# Designing a minibinder against a VapC family toxin

The target is a type II toxin-antitoxin system VapC family toxin from Verrucomicrobiota.

Target sequence: MKSVAVRAWLLDTHALLWALYADRRLSPAAKRHIDGELPVYYATVSFWEIALKRGGKGFDFEIEDDWDIVIPRALEEAGIIRLDLEARDCRRMEDLPLHHRDPFDRMLAAQALRRRFGIVSRDTCFDGYGVVRGW

Starting binder: MNLLSDEAIKALLRELVAEYKAEHGPAPPPSPNSRRRRYFAVRNKLREVFEAKGIKSPENERRAVAFAPILLR

Every structure and outcome here comes from computational prediction, with no affinity measured in the lab.

## The binder's second helix

Does R43K matter? The binder's R43 hydrogen-bonds to the backbone of target L20. Predicted stability is about unchanged, so the starting design remains the parent. Lysine only grazes L20, which suggests that this bond is dispensable here.

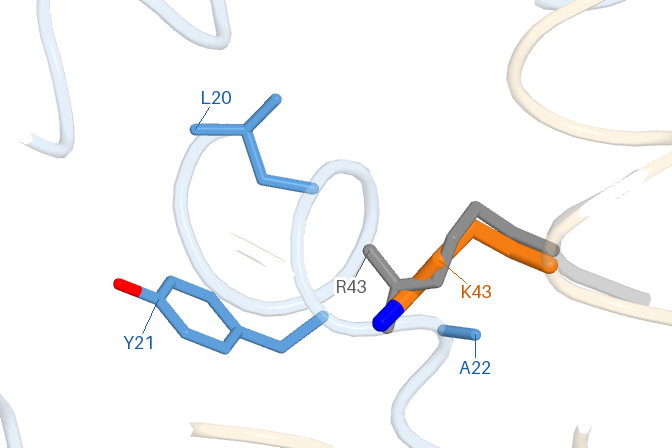
R43K beside target L20, Y21 and A22, with the old side chain gray, the new one orange and target residues blue. Dashes in these pictures mark polar contacts in a single prediction; the discussion ignores those that don't recur across predictions.

What about R35V, Y39W, F40V and R47E together? R35, Y39 and R47 bond to the target backbone at E76, L20 and A22 respectively, while F40 rests on target A19, I34 and I80. The set is predicted to destabilize the complex severely. No reliable binding arrangement emerges, and the loss can't be pinned on one mutation.

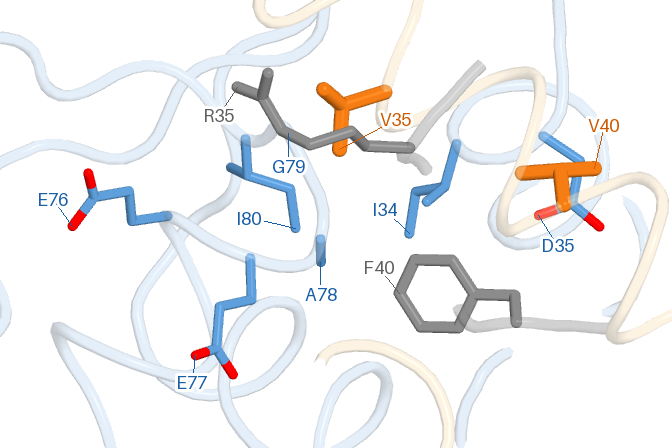
R35V and F40V near target I34, D35 and E76 through I80.

How does N33E fare? N33 hydrogen-bonds to the backbone of target E37. The prediction hardly moves, and the parent stays. Glutamate merely brushes target E37 and P39, so this bond also looks optional.

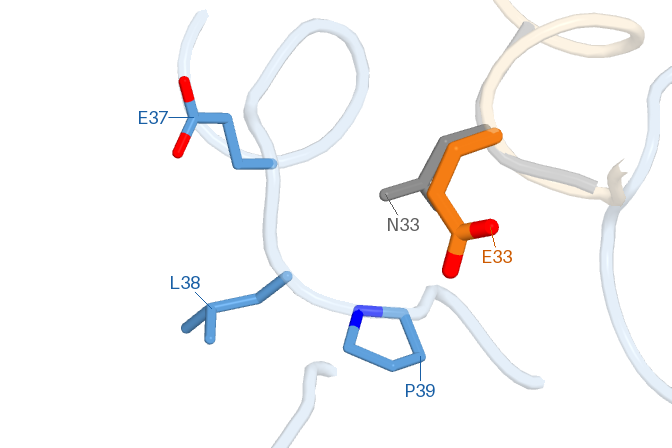
N33E with target E37, L38 and P39.

## Across both contacting helices

What happens with R36A and V65R? R36 bonds to the backbone of target I34, G36 and L38 and lies against V40 and A78; in the third helix, V65 touches target Y21. A large destabilization is predicted, with no dependable placement of the binder. Alanine can't supply arginine's side-chain bonds, though a charge at the hydrophobic position 65 could also hurt.

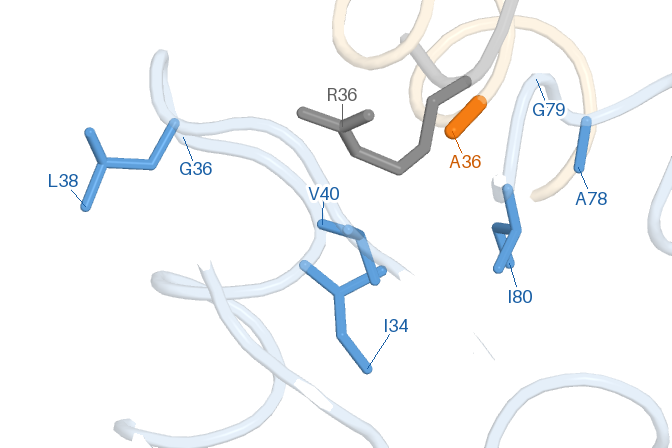
R36A among target I34, G36, L38, V40 and A78.

And R36T, Y39M, E51M and R62P? Besides the backbone bonds of R36 and Y39, these alter E51's salt bridge to target R24 and R62's contacts with target Y21 and E62. They are predicted to destabilize the complex greatly, leaving its geometry uncertain. Threonine's short reach and a proline within a helix are both plausible causes.

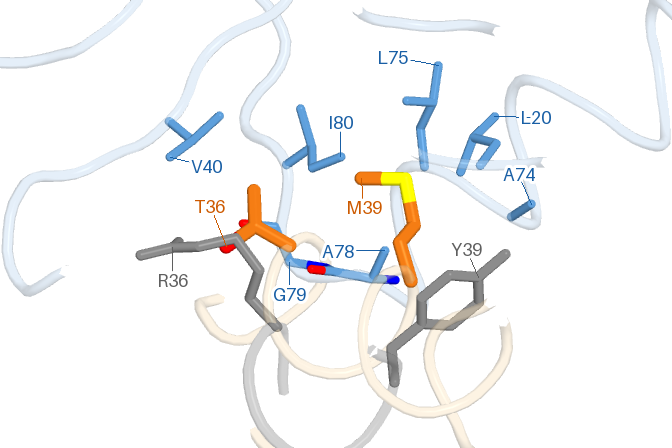
R36T and Y39M overlaid on the parent's pose, near target L20, V40 and A78.

Where do Y39P, R47Q, R62L and A68M lead? Y39 lies on target L20 and A78, R47 on R24, R62 on Y21 and A68 on A74. The modelled complex is far less stable and has no trustworthy arrangement. Proline may disrupt the second helix, but the trial doesn't isolate it.

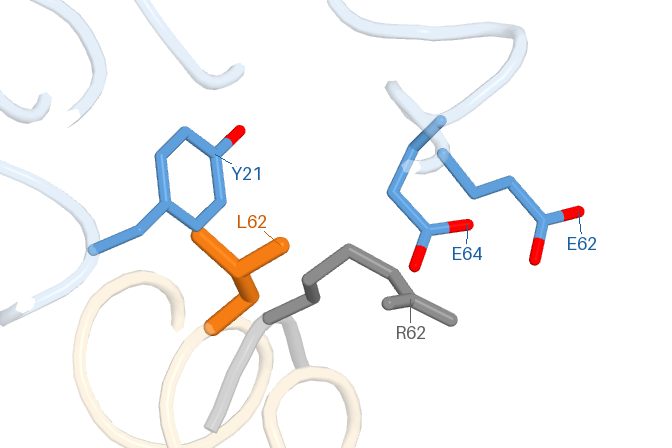
R62L overlaid on the parent's pose, beside target Y21, E62 and E64.

What do R47F, E51Y, R62A and V65F do? R47 and E51 meet target R24, while R62 and V65 meet target Y21. The prediction is a sharp destabilization. F65 spreads across target L20, Y21, V70, I71 and A74, and F47 touches A22, but Y51 and A62 make no lasting contact. Binder Y39 also stops packing against L20, so the added bulk may disturb the fit.

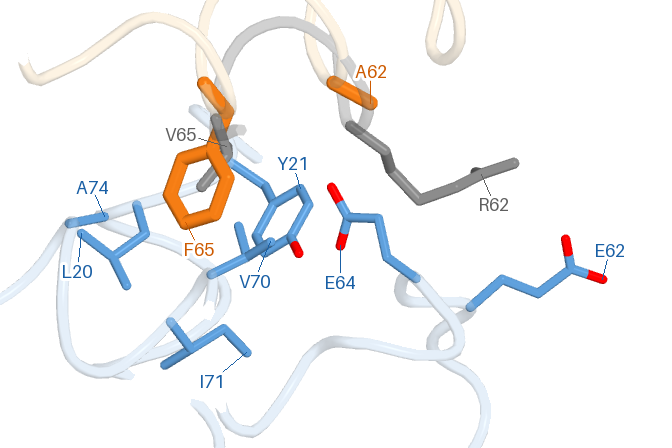
V65F and R62A with target L20, Y21, E62, E64, V70, I71 and A74.

## The rim of the interface

What follows from E51K and P69A? E51 pairs with target R24, and P69 sits against target R73. Predicted stability stays roughly level, and neither mutation is kept. The salt bridge disappears, while A69 touches target R73 and A74. Apparently the bridge is expendable and a small residue fits at 69.

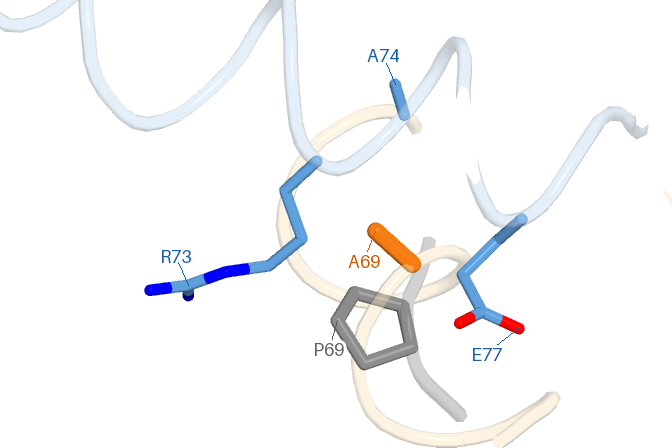
P69A against target R73, A74 and E77.

How about P32L with P69L? P32 rests on target G79 and I81, and P69 on R73. This pair is predicted to destabilize the complex strongly. Both leucines keep those partners, and L69 adds target E77, so the contacts don't explain it. Extra bulk or the loss of proline's rigidity might.

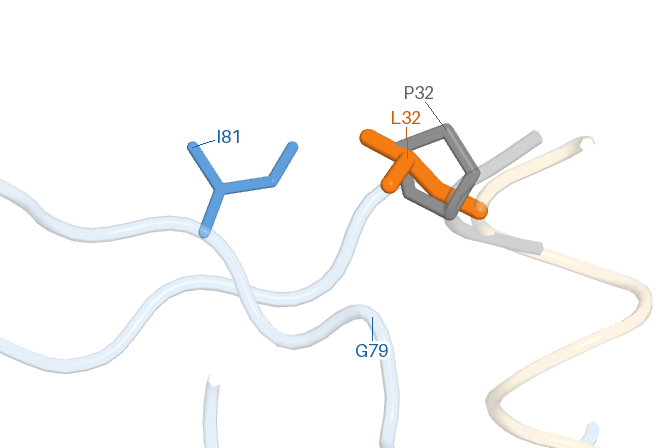
P32L beside target G79 and I81.

What does N44W bring? N44 has no consistent contact with the target. The mutation is predicted to stabilize the complex, and this design becomes the parent. Tryptophan lies against target A22, D23, R24, L26 and K31. Its broad ring probably buries surface that asparagine can't reach, outweighing the loss of binder R43's bond to target L20.

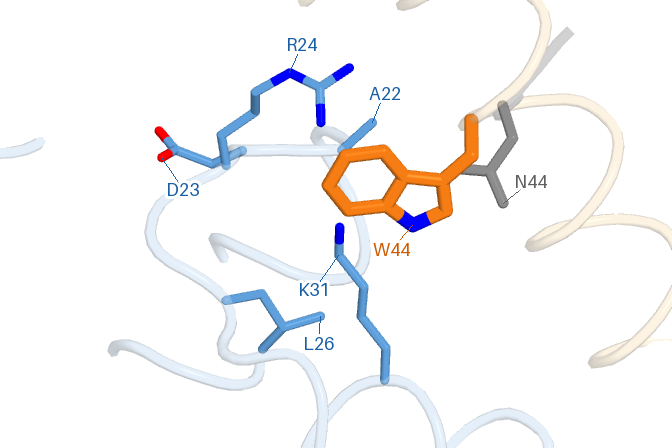
N44W with target A22, D23, R24, L26 and K31.

## Facing target L20, I34 and their neighbors

What does R36E do alone? R36 still bonds to the backbone of target I34, G36 and L38. The model predicts heavy destabilization and can't place the binder reliably. Backbone carbonyls need hydrogen-bond donors, which arginine offers and glutamate lacks. That would also fit the alanine and threonine results.

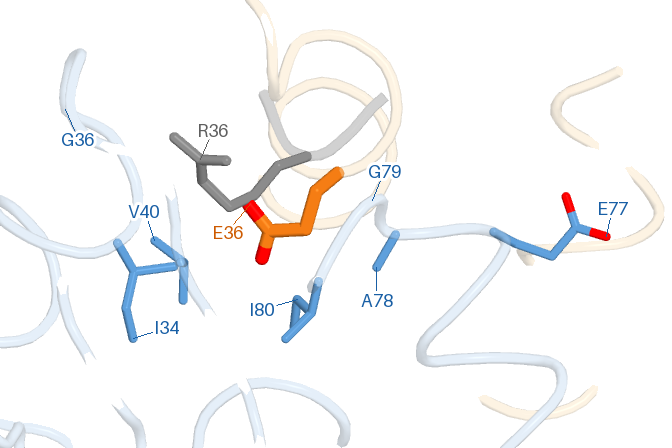
R36E overlaid on the parent's pose, near target I34, G36, V40 and A78.

How do Y39R and V65A compare with the parent? Y39 contacts target L20 and A78, and V65 contacts Y21 and V70. Together they are predicted to destabilize the complex substantially, with no clear binding geometry. Adding charge and removing bulk could each weaken this largely hydrophobic patch.

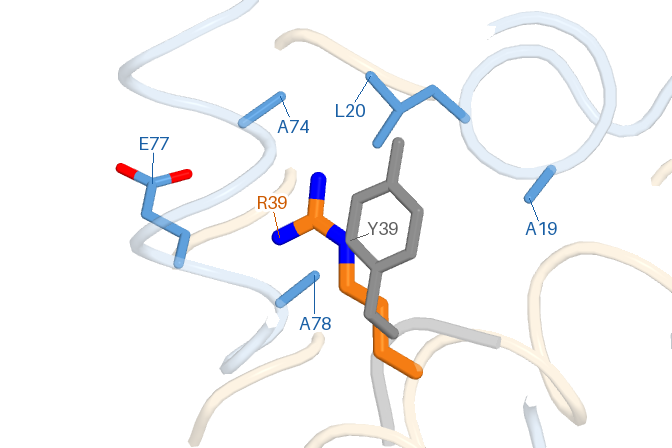
Y39R near target A19, L20, A74, E77 and A78.

What comes of R37D, F40Y, R62I and V65L? R37 forms a salt bridge with target E37, F40 touches I34, R62 touches Y21 and I63, and V65 touches Y21 and V70. Predicted stability falls steeply, and the binder's placement becomes unreliable. Aspartate may repel target E37, though any of these mutations could contribute.

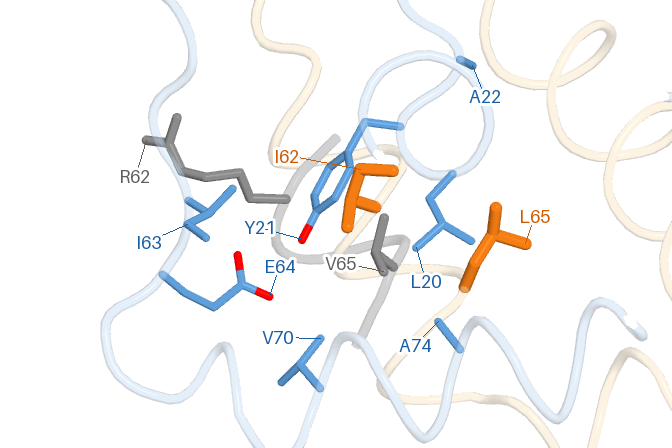
R62I and V65L overlaid on the parent's pose, near target L20, Y21, I63, E64 and V70.

## Around target R24, E37 and E77

What is the effect of E51N and A68I? E51 pairs with target R24, and A68 touches target A74 and E77. The combination is predicted to stabilize the complex and is carried forward. Neither new residue holds a target contact. Instead, binder R38 gains a salt bridge to target E77, Y39 reaches E77 and F40 reaches A78. A small repositioning may be responsible, with neither mutation separately credited.

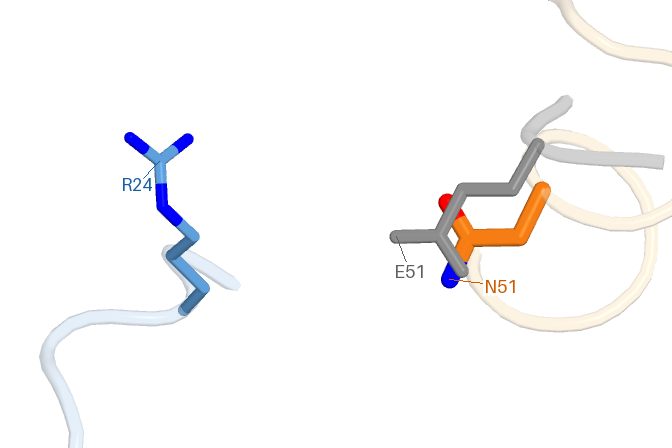
E51N beside target R24.

What if N33S, R35E, F40L and R43M come together? N33 bonds to target E37, R35 touches G79, F40 covers A19, I34, A78 and I80, and R43 bonds to L20. They are predicted to destabilize the complex. S33 and E35 barely reach the target, M43 touches Y21, and L40 meets only I34 and D35. Thinner packing and a negative charge near target E76 and E77 are possible causes.

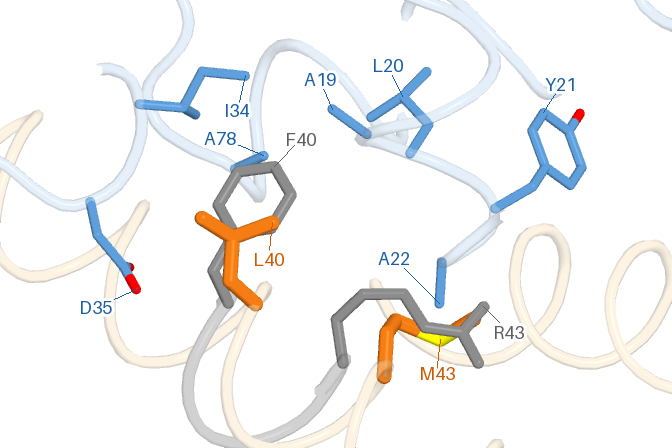
F40L and R43M with target A19 through A22, I34, D35 and A78.

How do R35K and E61M perform? R35 rests on target G79, and E61 skims target Y21. The complex is predicted to be destabilized. K35 bonds to target E76's backbone and touches E77, while M61 meets Y21 and A22. Binder P32, R43 and W44 each lose a contact, which may offset those gains.

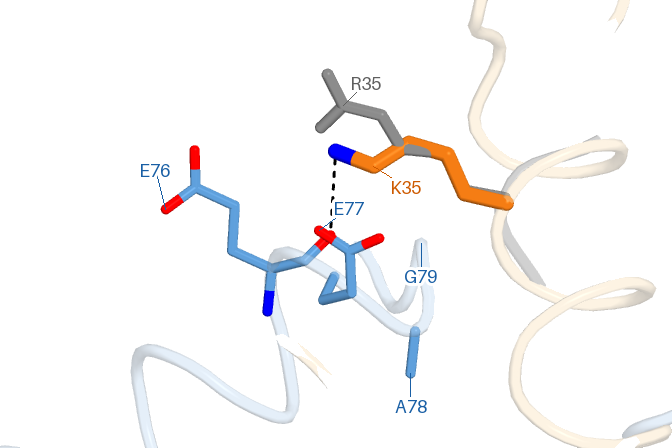
R35K beside target E76 through G79.

And N33K, R35K, R37L and R47E? N33 and R37 engage target E37, R35 touches G79, and R47 bonds to A22's backbone. The set is predicted to stabilize the complex, giving a new parent. K33 now forms the salt bridge to target E37, L37 lies against D35, K35 again meets E76 and E77, and E47 touches A22. The lysines plausibly suit these acidic surroundings, but R35K also appears in the previous trial, so credit stays with the group.

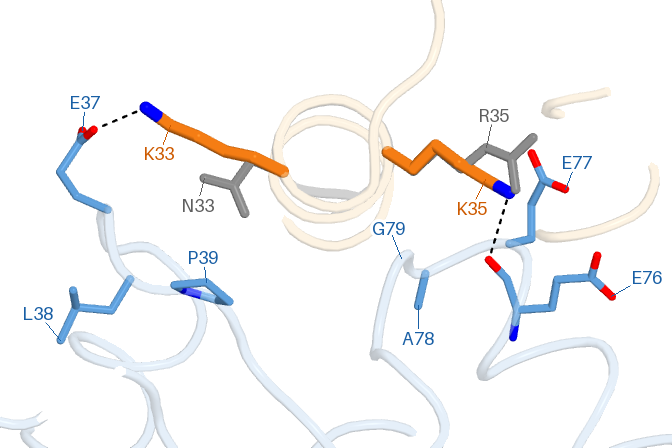
R35K and N33K with target E37 through P39 and E76 through G79.

## Beside the target's V70 to E77 stretch

What do R43M and P69L change? R43 bonds to the backbone of target L20 and Y21, and P69 touches R73, A74 and E77. A major destabilization is predicted. M43 touches target Y21 and A22 without those bonds. L69 keeps proline's partners, but binder V65 loses target L20 and V70, hinting that leucine pushes the helix away.

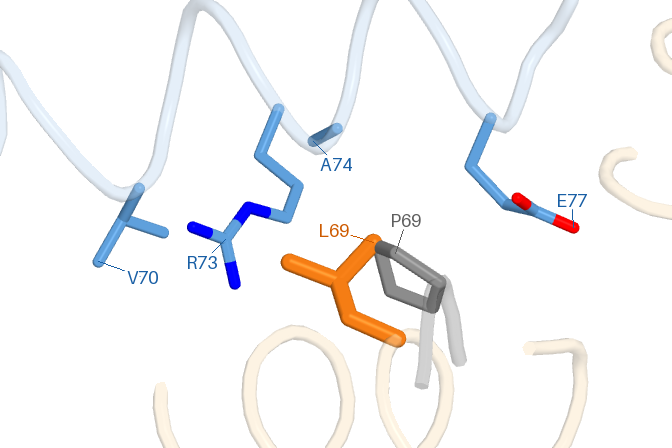
P69L near target V70, R73, A74 and E77.

What about P69V alone? P69 again starts against target R73, A74 and E77. Valine is predicted to destabilize the complex. It keeps those contacts, yet binder V65 again loses target V70. Given the alanine and leucine results, position 69 seems to have little spare room.

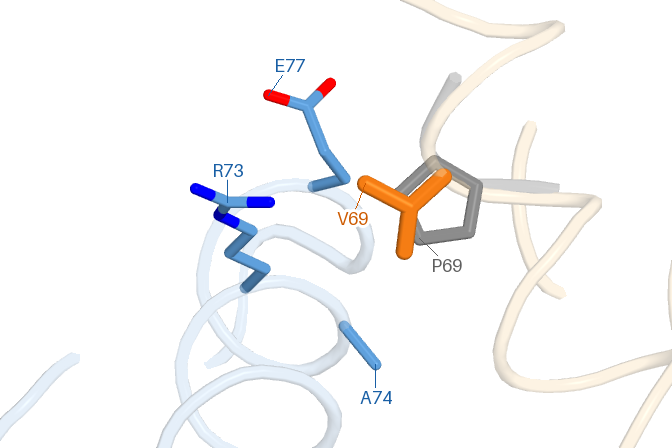
P69V against target R73, A74 and E77.

## What this target wants

The best design carries N33K, R35K, R37L, N44W, R47E, E51N and A68I. Its interface is confidently modelled and predicted to be far more stable than the starting one.

Final binder: MNLLSDEAIKALLRELVAEYKAEHGPAPPPSPKSKRLRYFAVRWKLEEVFNAKGIKSPENERRAVAFIPILLR

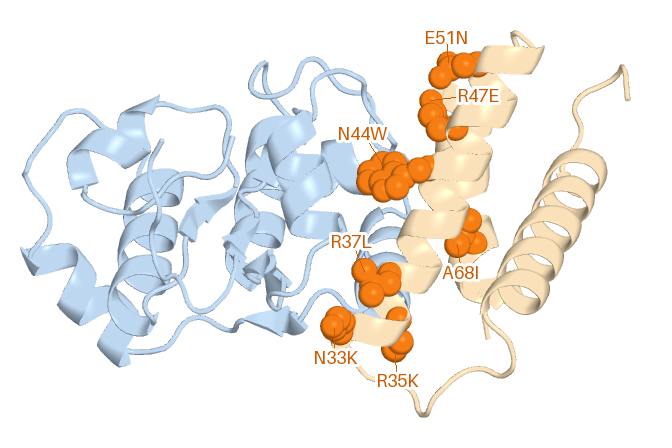
The final complex, with the target pale blue, the binder pale orange and mutated side chains as orange spheres.

The predictions favor arginine at binder position 36, donating hydrogen bonds to the target backbone, and tryptophan at 44, covering target A22, L26 and K31. Single mutations support both.

With evidence only from combined mutations, they also favor keeping Y39, F40 and V65 against the hydrophobic surface around target L20, Y21, I34 and A78. Positive side chains at binder 33, 35 and 38 appear to suit target E37, E76 and E77. Position 43 tolerates lysine in the starting design, and the salt bridge from 51 is unnecessary.

The predictions argue against an acidic residue at 36, probably against short ones there too, and against valine or leucine at 69, where proline or alanine fits. Extra contacts alone don't ensure a predicted gain, especially when neighboring residues lose theirs.